Scientist: The target is antibiotic biosynthesis monooxygenase: MIKNTENNNGKVVVLFEVTPTAEGKVRYLELAAQLKLLLSDAKGFIRSERFSSLNEEGKLLSLNVWENEEAVEKWRNELHHRTSQSEGRERLFENYRITVASVIREYDDSNRNEAPADSNEYFHNKQADDRP

The starting minibinder is: MSEAFRKAREAVRELRRKGGDATADDLMYAFDLITDARAAFNPDDPEDKRELKRAYEKAARSVITSNFVDDLERFLSLVKRLQ

Backbone model:
Amino acid sequence: MIKNTENNNGKVVVLFEVTPTAEGKVRYLELAAQLKLLLSDAKGFIRSERFSSLNEEGKLLSLNVWENEEAVEKWRNELHHRTSQSEGRERLFENYRITVASVIREYDDSNRNEAPADSNEYFHNKQADDRP
Amino acid sequence: MSEAFRKAREAVRELRRKGGDATADDLMYAFDLITDARAAFNPDDPEDKRELKRAYEKAARSVITSNFVDDLERFLSLVKRLQ
């Protein structure tokens, strides 16, 4: 059970790594658009972003952030089903991986309130300056 | 105007500028941002909700067709009008 408004915990990230075939690139775009259609009714979607791999030409990563596990459940299940269908008729993907992860903490260069304690240990007593 | 809306608008302008030179990656990026813009905007009027949903769904269905950029622009215009 997750309370994302009080402690900002409980966010879920879905990572979709995929290498479409050359012939599959357009169908991958259609798949991505169909999955995005599911977001039109989804509460708790926060953001998404797509990246290209520097190490593997043609490999893409889709980062999808959600307020909690309940919010992402329907979308994640549909991602799994549609990806499996494409694989079953396959020429669309060379490979793929789906990772679903809970966000333990989140911080950036300006907001470090949730920086992991072990991360702070590498600064060896610089100070626990901005917080617990 | 949300930051999500502003980013989506810029991406769609880039698609229009590129025309036939737009790649599948460009199309995917713009649609990802349109989706973010929709998620950031939630009108109260049921008719407005229905029209917004229809515009978004039409864009999603047209993503590989020559109508895509027109549909994205129509979606953004709708969001702007309903704010």
């Amino acid at each position: 059970m997750i309370k994302n408004t009080e402690n900002n915990n409980g966010k879920v990230v879905v990572l979709f790594e995929v290498t479409p075939t050359a012939e599959g690139k357009v169908r991958y775009l259609e798949l991505a658009a169909q999955l995005k259609l599911l977001l039109s009714d989804a509460k708790g979607f926060i953001r998404s972003e797509r990246f290209s791999s520097l190490n593997e030409e043609g490999k893409l990563l889709s980062l999808n952030v959600w307020e909690n596990e309940e919010a992402v459940e329907k979308w994640r299940n549909e991602l799994h089903h549609r990806t499996s269908q494409s694989e079953g008729r396959e020429r669309l993907f060379e490979n793929y991986r789906i990772t679903v992860a809970s966000v333990i903490r989140e911080y950036d260069d300006s907001n470090r309130n949730e920086a992991p304690a072990d991360s702070n240990e590498y600064f060896h007593n610089k100070q626990a300056d901005d917080r617990p | 105007m949300s930051e999500a809306f502003r980013k989506a608008r810029e991406a769609v302008r880039e698609l229009r500028r590129k025309g036939g030179d737009a790649t599948a990656d460009d199309l995917m990026y713009a649609f990802d941002l349109i989706t973010d813009a929709r998620a950031a905007f939630n009108p109260d009027d049921p008719e407005d909700k229905r029209e917004l949903k229809r515009a978004y769904e039409k864009a999603a269905r047209s993503v590989i067709t020559s109508n895509f950029v027109d549909d994205l622009e129509r979606f953004l215009s709708l969001v702007k009008r309903l704010q």

Colleague: All structures and binding outcomes here are computed predictions, not measurements.

Scientist: Suppose Phe31Arg+Asp32Asn were present. Would this be a poorer binder?

Colleague: Yes, a far poorer one is predicted, with no reliable pose. On the binder's second helix, Phe31 rests against target Ala33 and Lys36, while Asp32 forms salt bridges with target Lys36 and Arg50. Adding positive charge and removing an acid probably suits that basic patch badly.

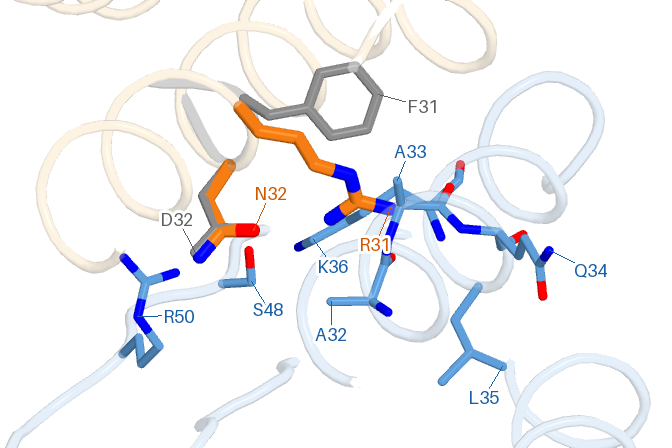
Phe31Arg+Asp32Asn is overlaid on the earlier pose near target Lys36 and Arg50, with old side chains gray, new ones orange and target residues blue. Throughout, dashed lines are the polar contacts of just the one model drawn; some don't hold up in repeat predictions, and the text doesn't count them.

Scientist: Is the Asp36Glu+Ile64Phe variant a weaker or stronger partner?

Colleague: Weaker, the prediction says, and its placement is uncertain. Binder Asp36 only grazes the target, whereas loop residue Ile64 nestles against target Val26, Leu29 and Glu30. A ring might crowd that spot, but neither change is isolated.

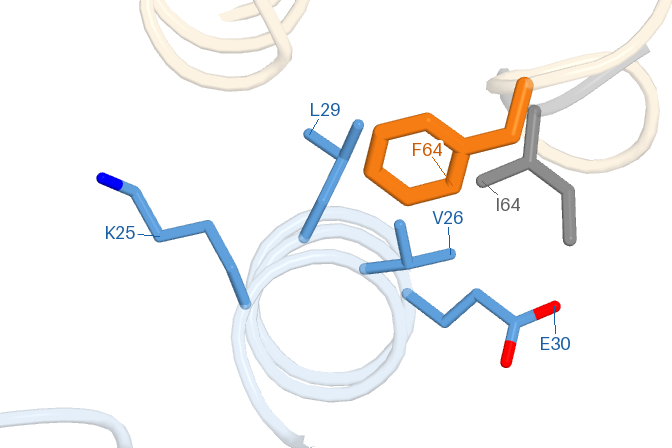
Ile64Phe is overlaid on the earlier pose near target Val26, Leu29 and Glu30.

Scientist: True or false: Tyr56Gln binds less tightly than the incumbent, still our starting design.

Colleague: True, much less tightly in the model, with no dependable pose. Tyr56, on the third helix, hydrogen-bonds to the target's Lys36 backbone and covers Leu37 and Ser40. Glutamine can hydrogen-bond too, but presumably cannot replace the broad ring.

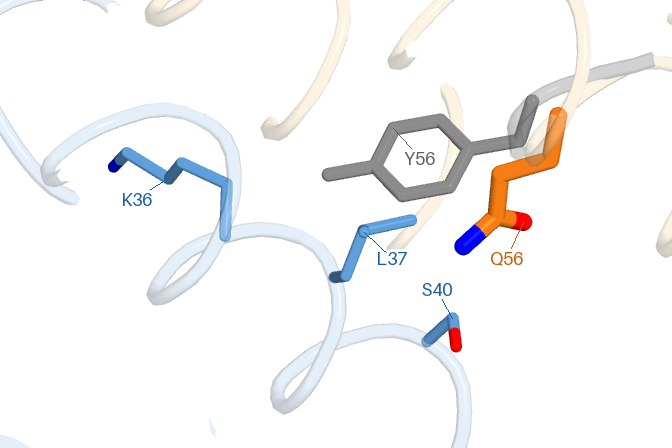
Tyr56Gln is overlaid on the earlier pose beside target Lys36, Leu37 and Ser40.

Scientist: What is the impact of Lys53Asn on binding strength?

Colleague: Predicted strength decreases, and the pose becomes uncertain. Lys53, also on the third helix, forms a salt bridge with Asp41 in a target loop. Short, neutral asparagine cannot supply that pairing.

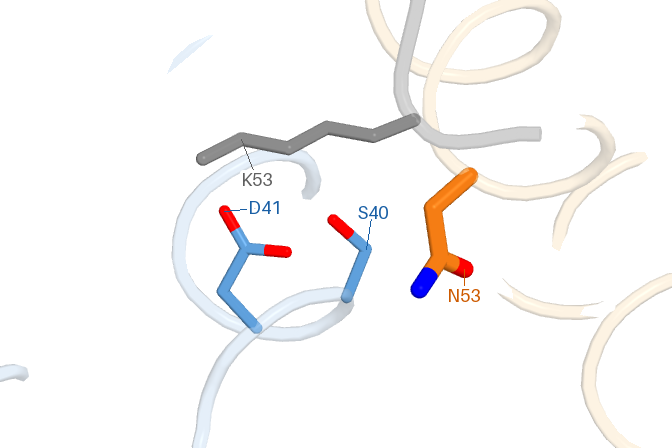
Lys53Asn is shown near target Ser40 and Asp41.

Scientist: Is complex formation favoured or disfavoured by Ala39Arg+Ala60Met?

Colleague: Strongly favoured in the prediction, so this becomes the incumbent. Arg39, on the second helix, keeps alanine's contact with target Phe45 and adds a hydrogen bond to its backbone. Met60, on the third, lies against target Leu37 as alanine did. Longer side chains may fill the interface better, though the credit cannot be divided.

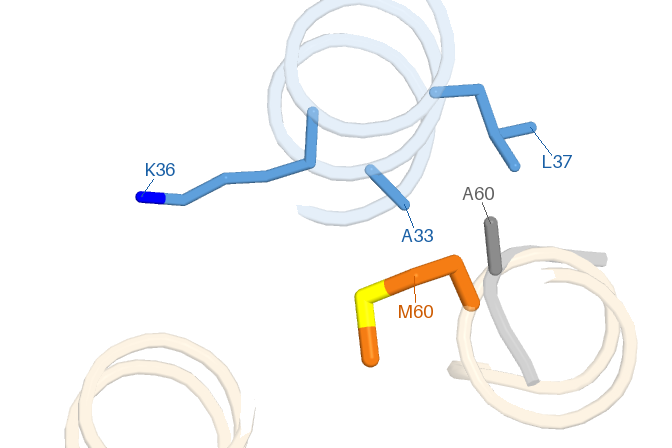
Ala60Met is shown beside target Ala33, Lys36 and Leu37.

Scientist: Suppose we add Thr35Tyr. Would binding suffer?

Colleague: No, it is predicted to be about as good, so Thr35 stays. Tyrosine extends from target Lys36 to Phe45 and Ser48, but binder Asp32 loses its Lys36 salt bridge and Arg39 its backbone hydrogen bond. Gains and losses may cancel.

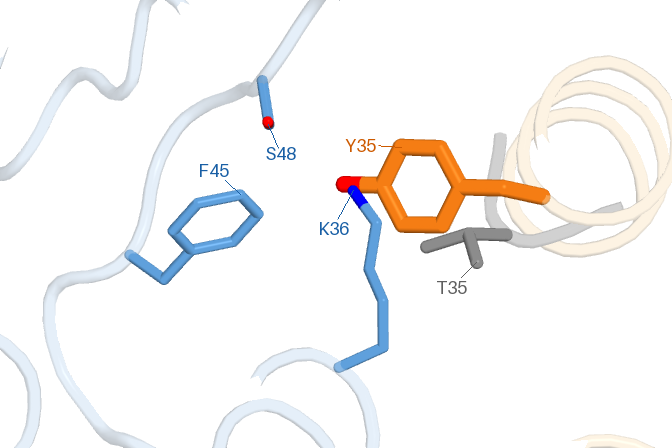
Thr35Tyr is shown with target Lys36, Phe45 and Ser48.

Scientist: Does Ile64Val make a weaker or stronger partner?

Colleague: Stronger, by prediction, and it joins the incumbent. Both side chains touch target Val26 and Glu30, so the contacts do not explain the gain. Perhaps the smaller one fits more easily.

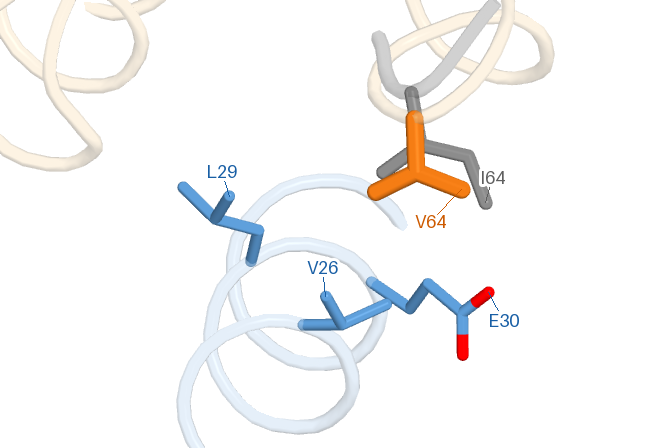
Ile64Val is shown near target Val26, Leu29 and Glu30.

Scientist: True or false: Phe31His+Arg39Tyr binds less tightly than the incumbent.

Colleague: True, with a large predicted loss. His31 retains phenylalanine's contacts with target Leu29, Ala32 and Lys36, but is more polar for this largely greasy surface. Tyr39 gives up arginine's contact with target Phe45. Either could matter.

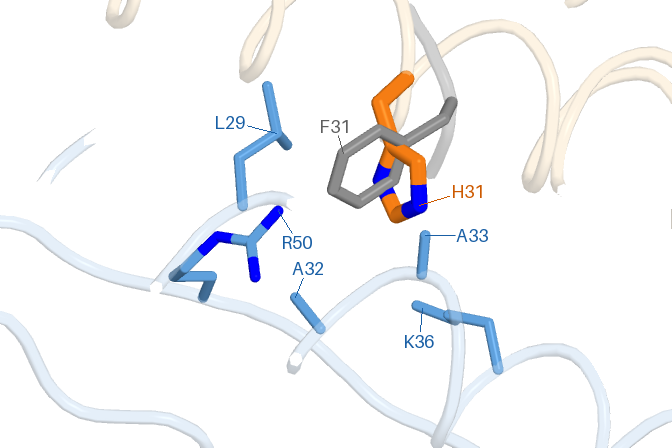
Phe31His is shown among target Leu29, Ala32, Ala33 and Lys36.

Scientist: How does Asp32His+Met60Arg affect binding strength?

Colleague: It falls sharply in the model, and no trustworthy pose emerges. Histidine removes the acid paired with target Lys36 and Arg50. Arginine puts positive charge where Met60 lies against target Ala33, Lys36 and Leu37. Both seem poor chemical matches.

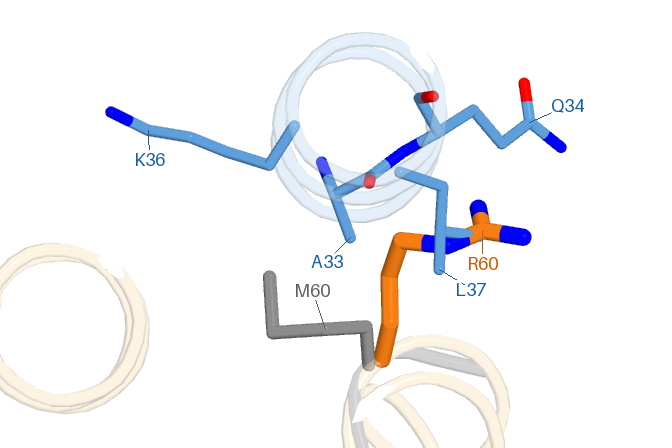
Met60Arg is overlaid on the earlier pose near target Ala33, Lys36 and Leu37.

Scientist: Does Met28Gln favour or disfavour the complex?

Colleague: It is predicted to disfavour it heavily, leaving the docking unresolved. Met28, on the second helix, sits among target Tyr28, Leu29, Arg50 and Leu60. Glutamine is similar in size but polar, suggesting this site needs a hydrophobic occupant.

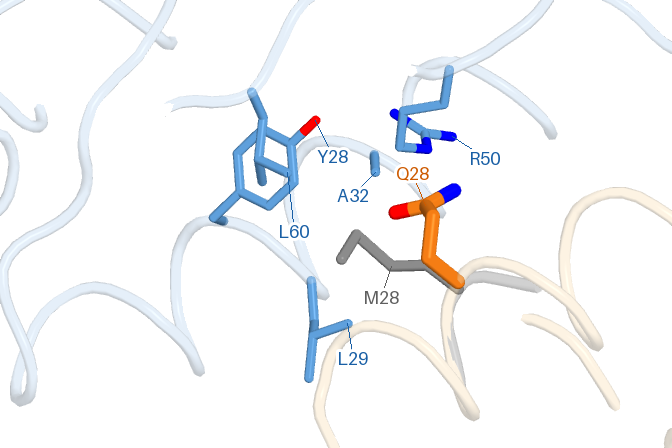
Met28Gln is overlaid on the earlier pose among target Tyr28, Leu29, Arg50 and Leu60.

Scientist: Suppose Asp32Ser+Val64Ile were present. Would the binder be poorer?

Colleague: Yes, far poorer by prediction, with no settled pose. Restoring isoleucine beside target Val26 and Glu30 reverses the earlier gain. Yet previous designs dock with Ile64, so I suspect losing the Asp32 salt bridges matters more.

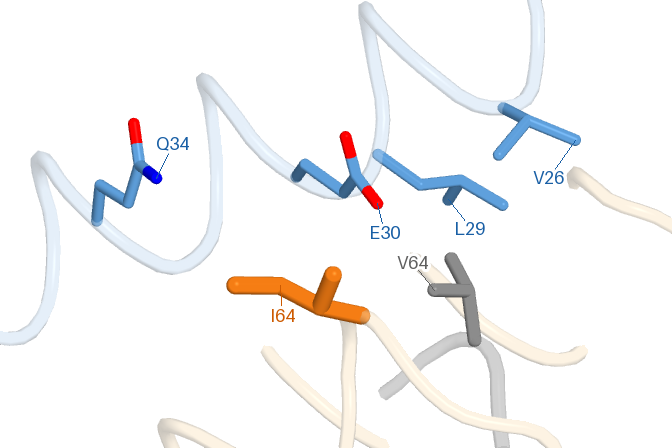
Val64Ile is overlaid on the earlier pose near target Val26, Leu29 and Glu30.

Scientist: Is Thr35Ser+Arg39Lys a weaker or stronger partner?

Colleague: Weaker, as modelled. Serine still meets target Lys36, but binder Asp32 loses its salt bridge there. Lys39 leaves target Phe45 and merely brushes Ser48, hinting that positive charge alone cannot replace arginine.

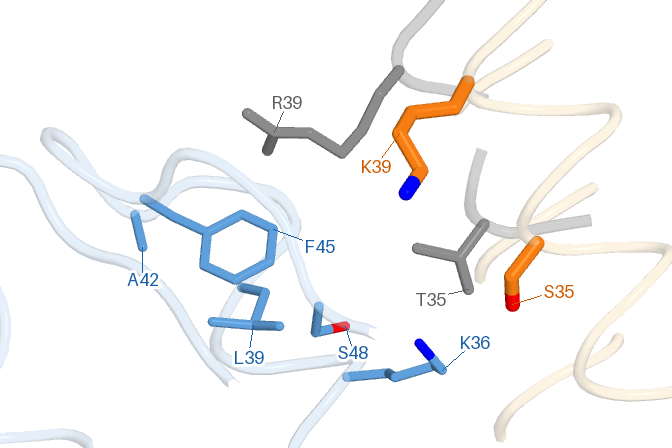
Thr35Ser+Arg39Lys is shown near target Lys36, Phe45 and Ser48.

Scientist: True or false: Asp32Glu binds less tightly than the incumbent.

Colleague: True, and the predicted drop is large. Glutamate keeps the salt bridge to target Arg50 but loses Lys36, while binder Arg39 comes off target Phe45. With the charge unchanged, aspartate's shorter reach seems to be what fits.

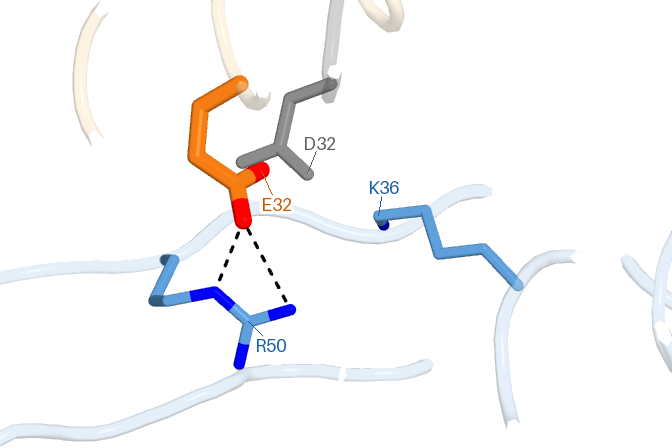
Asp32Glu is shown with target Lys36 and Arg50.

Scientist: What does Leu27Phe+Tyr56Leu do to binding strength?

Colleague: Computed strength decreases greatly. On the second helix, Phe27 fails to hold leucine's contact with target Leu29, and Leu56 touches target Leu37 instead of Ser40. The binder shifts, and its Lys53 loses the salt bridge to target Asp41. Either change could unseat it.

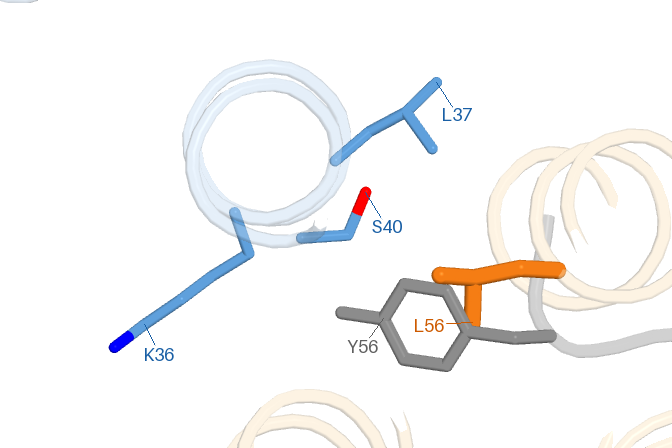
Tyr56Leu is shown near target Lys36, Leu37 and Ser40.

Scientist: Is complex formation favoured or disfavoured by Thr35Ser+Val63Ala?

Colleague: Disfavoured, the model indicates. Ser35 keeps its contact with target Lys36, but in the binder's loop, Ala63 hardly reaches target Ala33, where valine rests. Trimming both side chains probably loosens the packing.

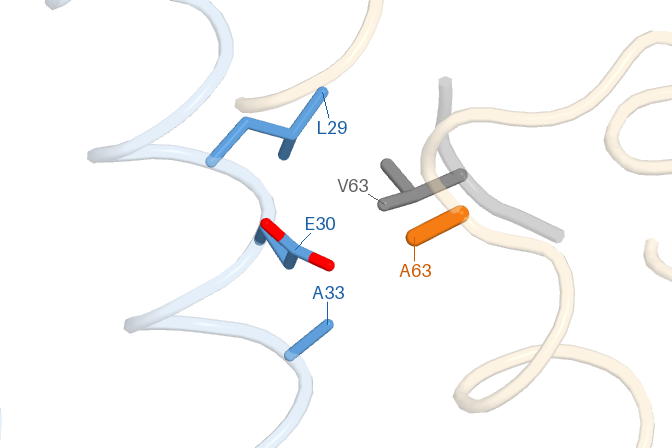
Val63Ala is shown near target Leu29, Glu30 and Ala33.

Scientist: Suppose we introduce Phe31Glu+Asp32Arg. Would this be a poorer binder?

Colleague: Yes, a much poorer one is expected, without a credible pose. Glutamate puts charge where the ring covers target Leu29 and Ala32, and arginine would face the like charges of target Lys36 and Arg50. An acid one position over apparently cannot compensate.

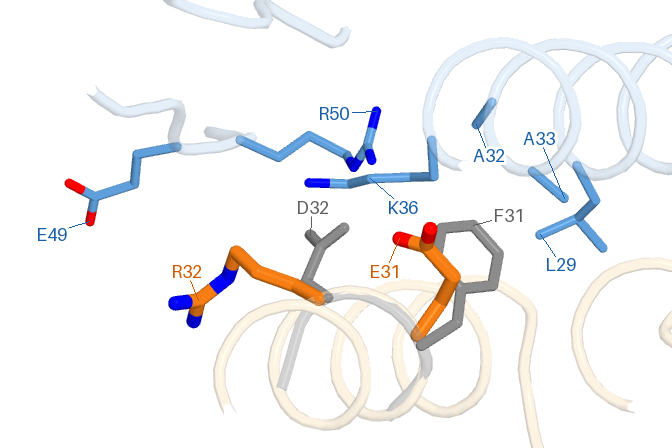
Phe31Glu+Asp32Arg is overlaid on the earlier pose near target Leu29, Ala32, Lys36 and Arg50.

Scientist: Is Leu27Lys+Arg38Tyr a weaker or stronger partner?

Colleague: Stronger, in the prediction, and both changes are kept. Lys27 preserves the contact with target Leu29. On the same helix, Arg38 only skims target Ser40 and Asp41, whereas Tyr38 lies against both and hydrogen-bonds to Asp41. Binder Arg39 also gains a hydrogen bond to the target's Ser40 backbone. That firmer fit may explain the gain, though neither change is tested alone.

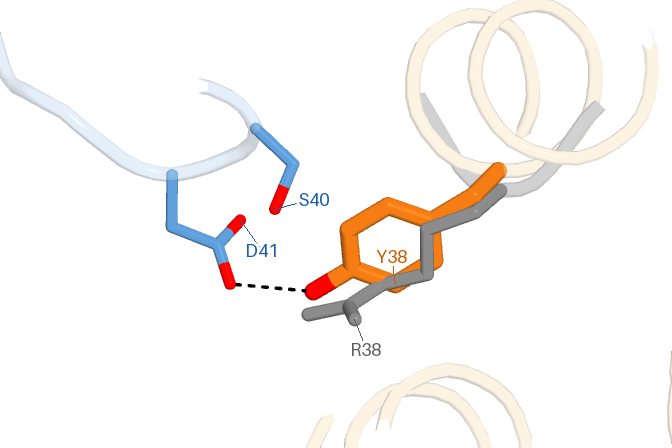
Arg38Tyr is shown beside target Ser40 and Asp41.

Scientist: Which design is best overall?

Colleague: The one carrying Leu27Lys+Arg38Tyr+Ala39Arg+Ala60Met+Ile64Val, which has a confidently modelled interface and is predicted to bind far better than the start: MSEAFRKAREAVRELRRKGGDATADDKMYAFDLITDAYRAFNPDDPEDKRELKRAYEKAMRSVVTSNFVDDLERFLSLVKRLQ

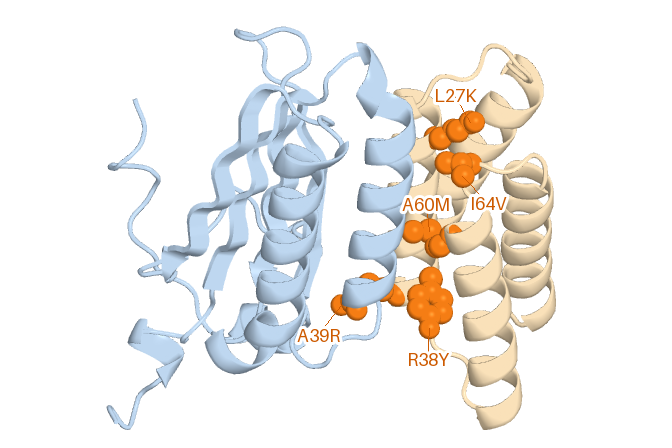
The final complex shows the target in pale blue, the binder in pale orange and side chains differing from the start as orange spheres.

Scientist: What does this target want from a binder?

Colleague: The predictions favour hydrophobic cover for the target's helix from Tyr28 to Leu37, supplied by binder Met28, Phe31, Met60 and Val63, with compact valine at 64. They favour aspartate specifically at binder position 32, bridging target Lys36 and Arg50. Around target Ser40, Asp41 and Phe45, they favour the binder's positively charged Lys53, aromatic Tyr56 and hydrogen-bonding Tyr38 and Arg39. Support for positions 31, 38, 39, 60 and 63 comes only from paired changes.

They argue against polar replacements at binder positions 28 and 31, removing or lengthening the acid at 32, neutralising Lys53 and losing the ring at 56. Extra bulk, as at 35, seems to bring no benefit when it disrupts neighbouring salt bridges and hydrogen bonds.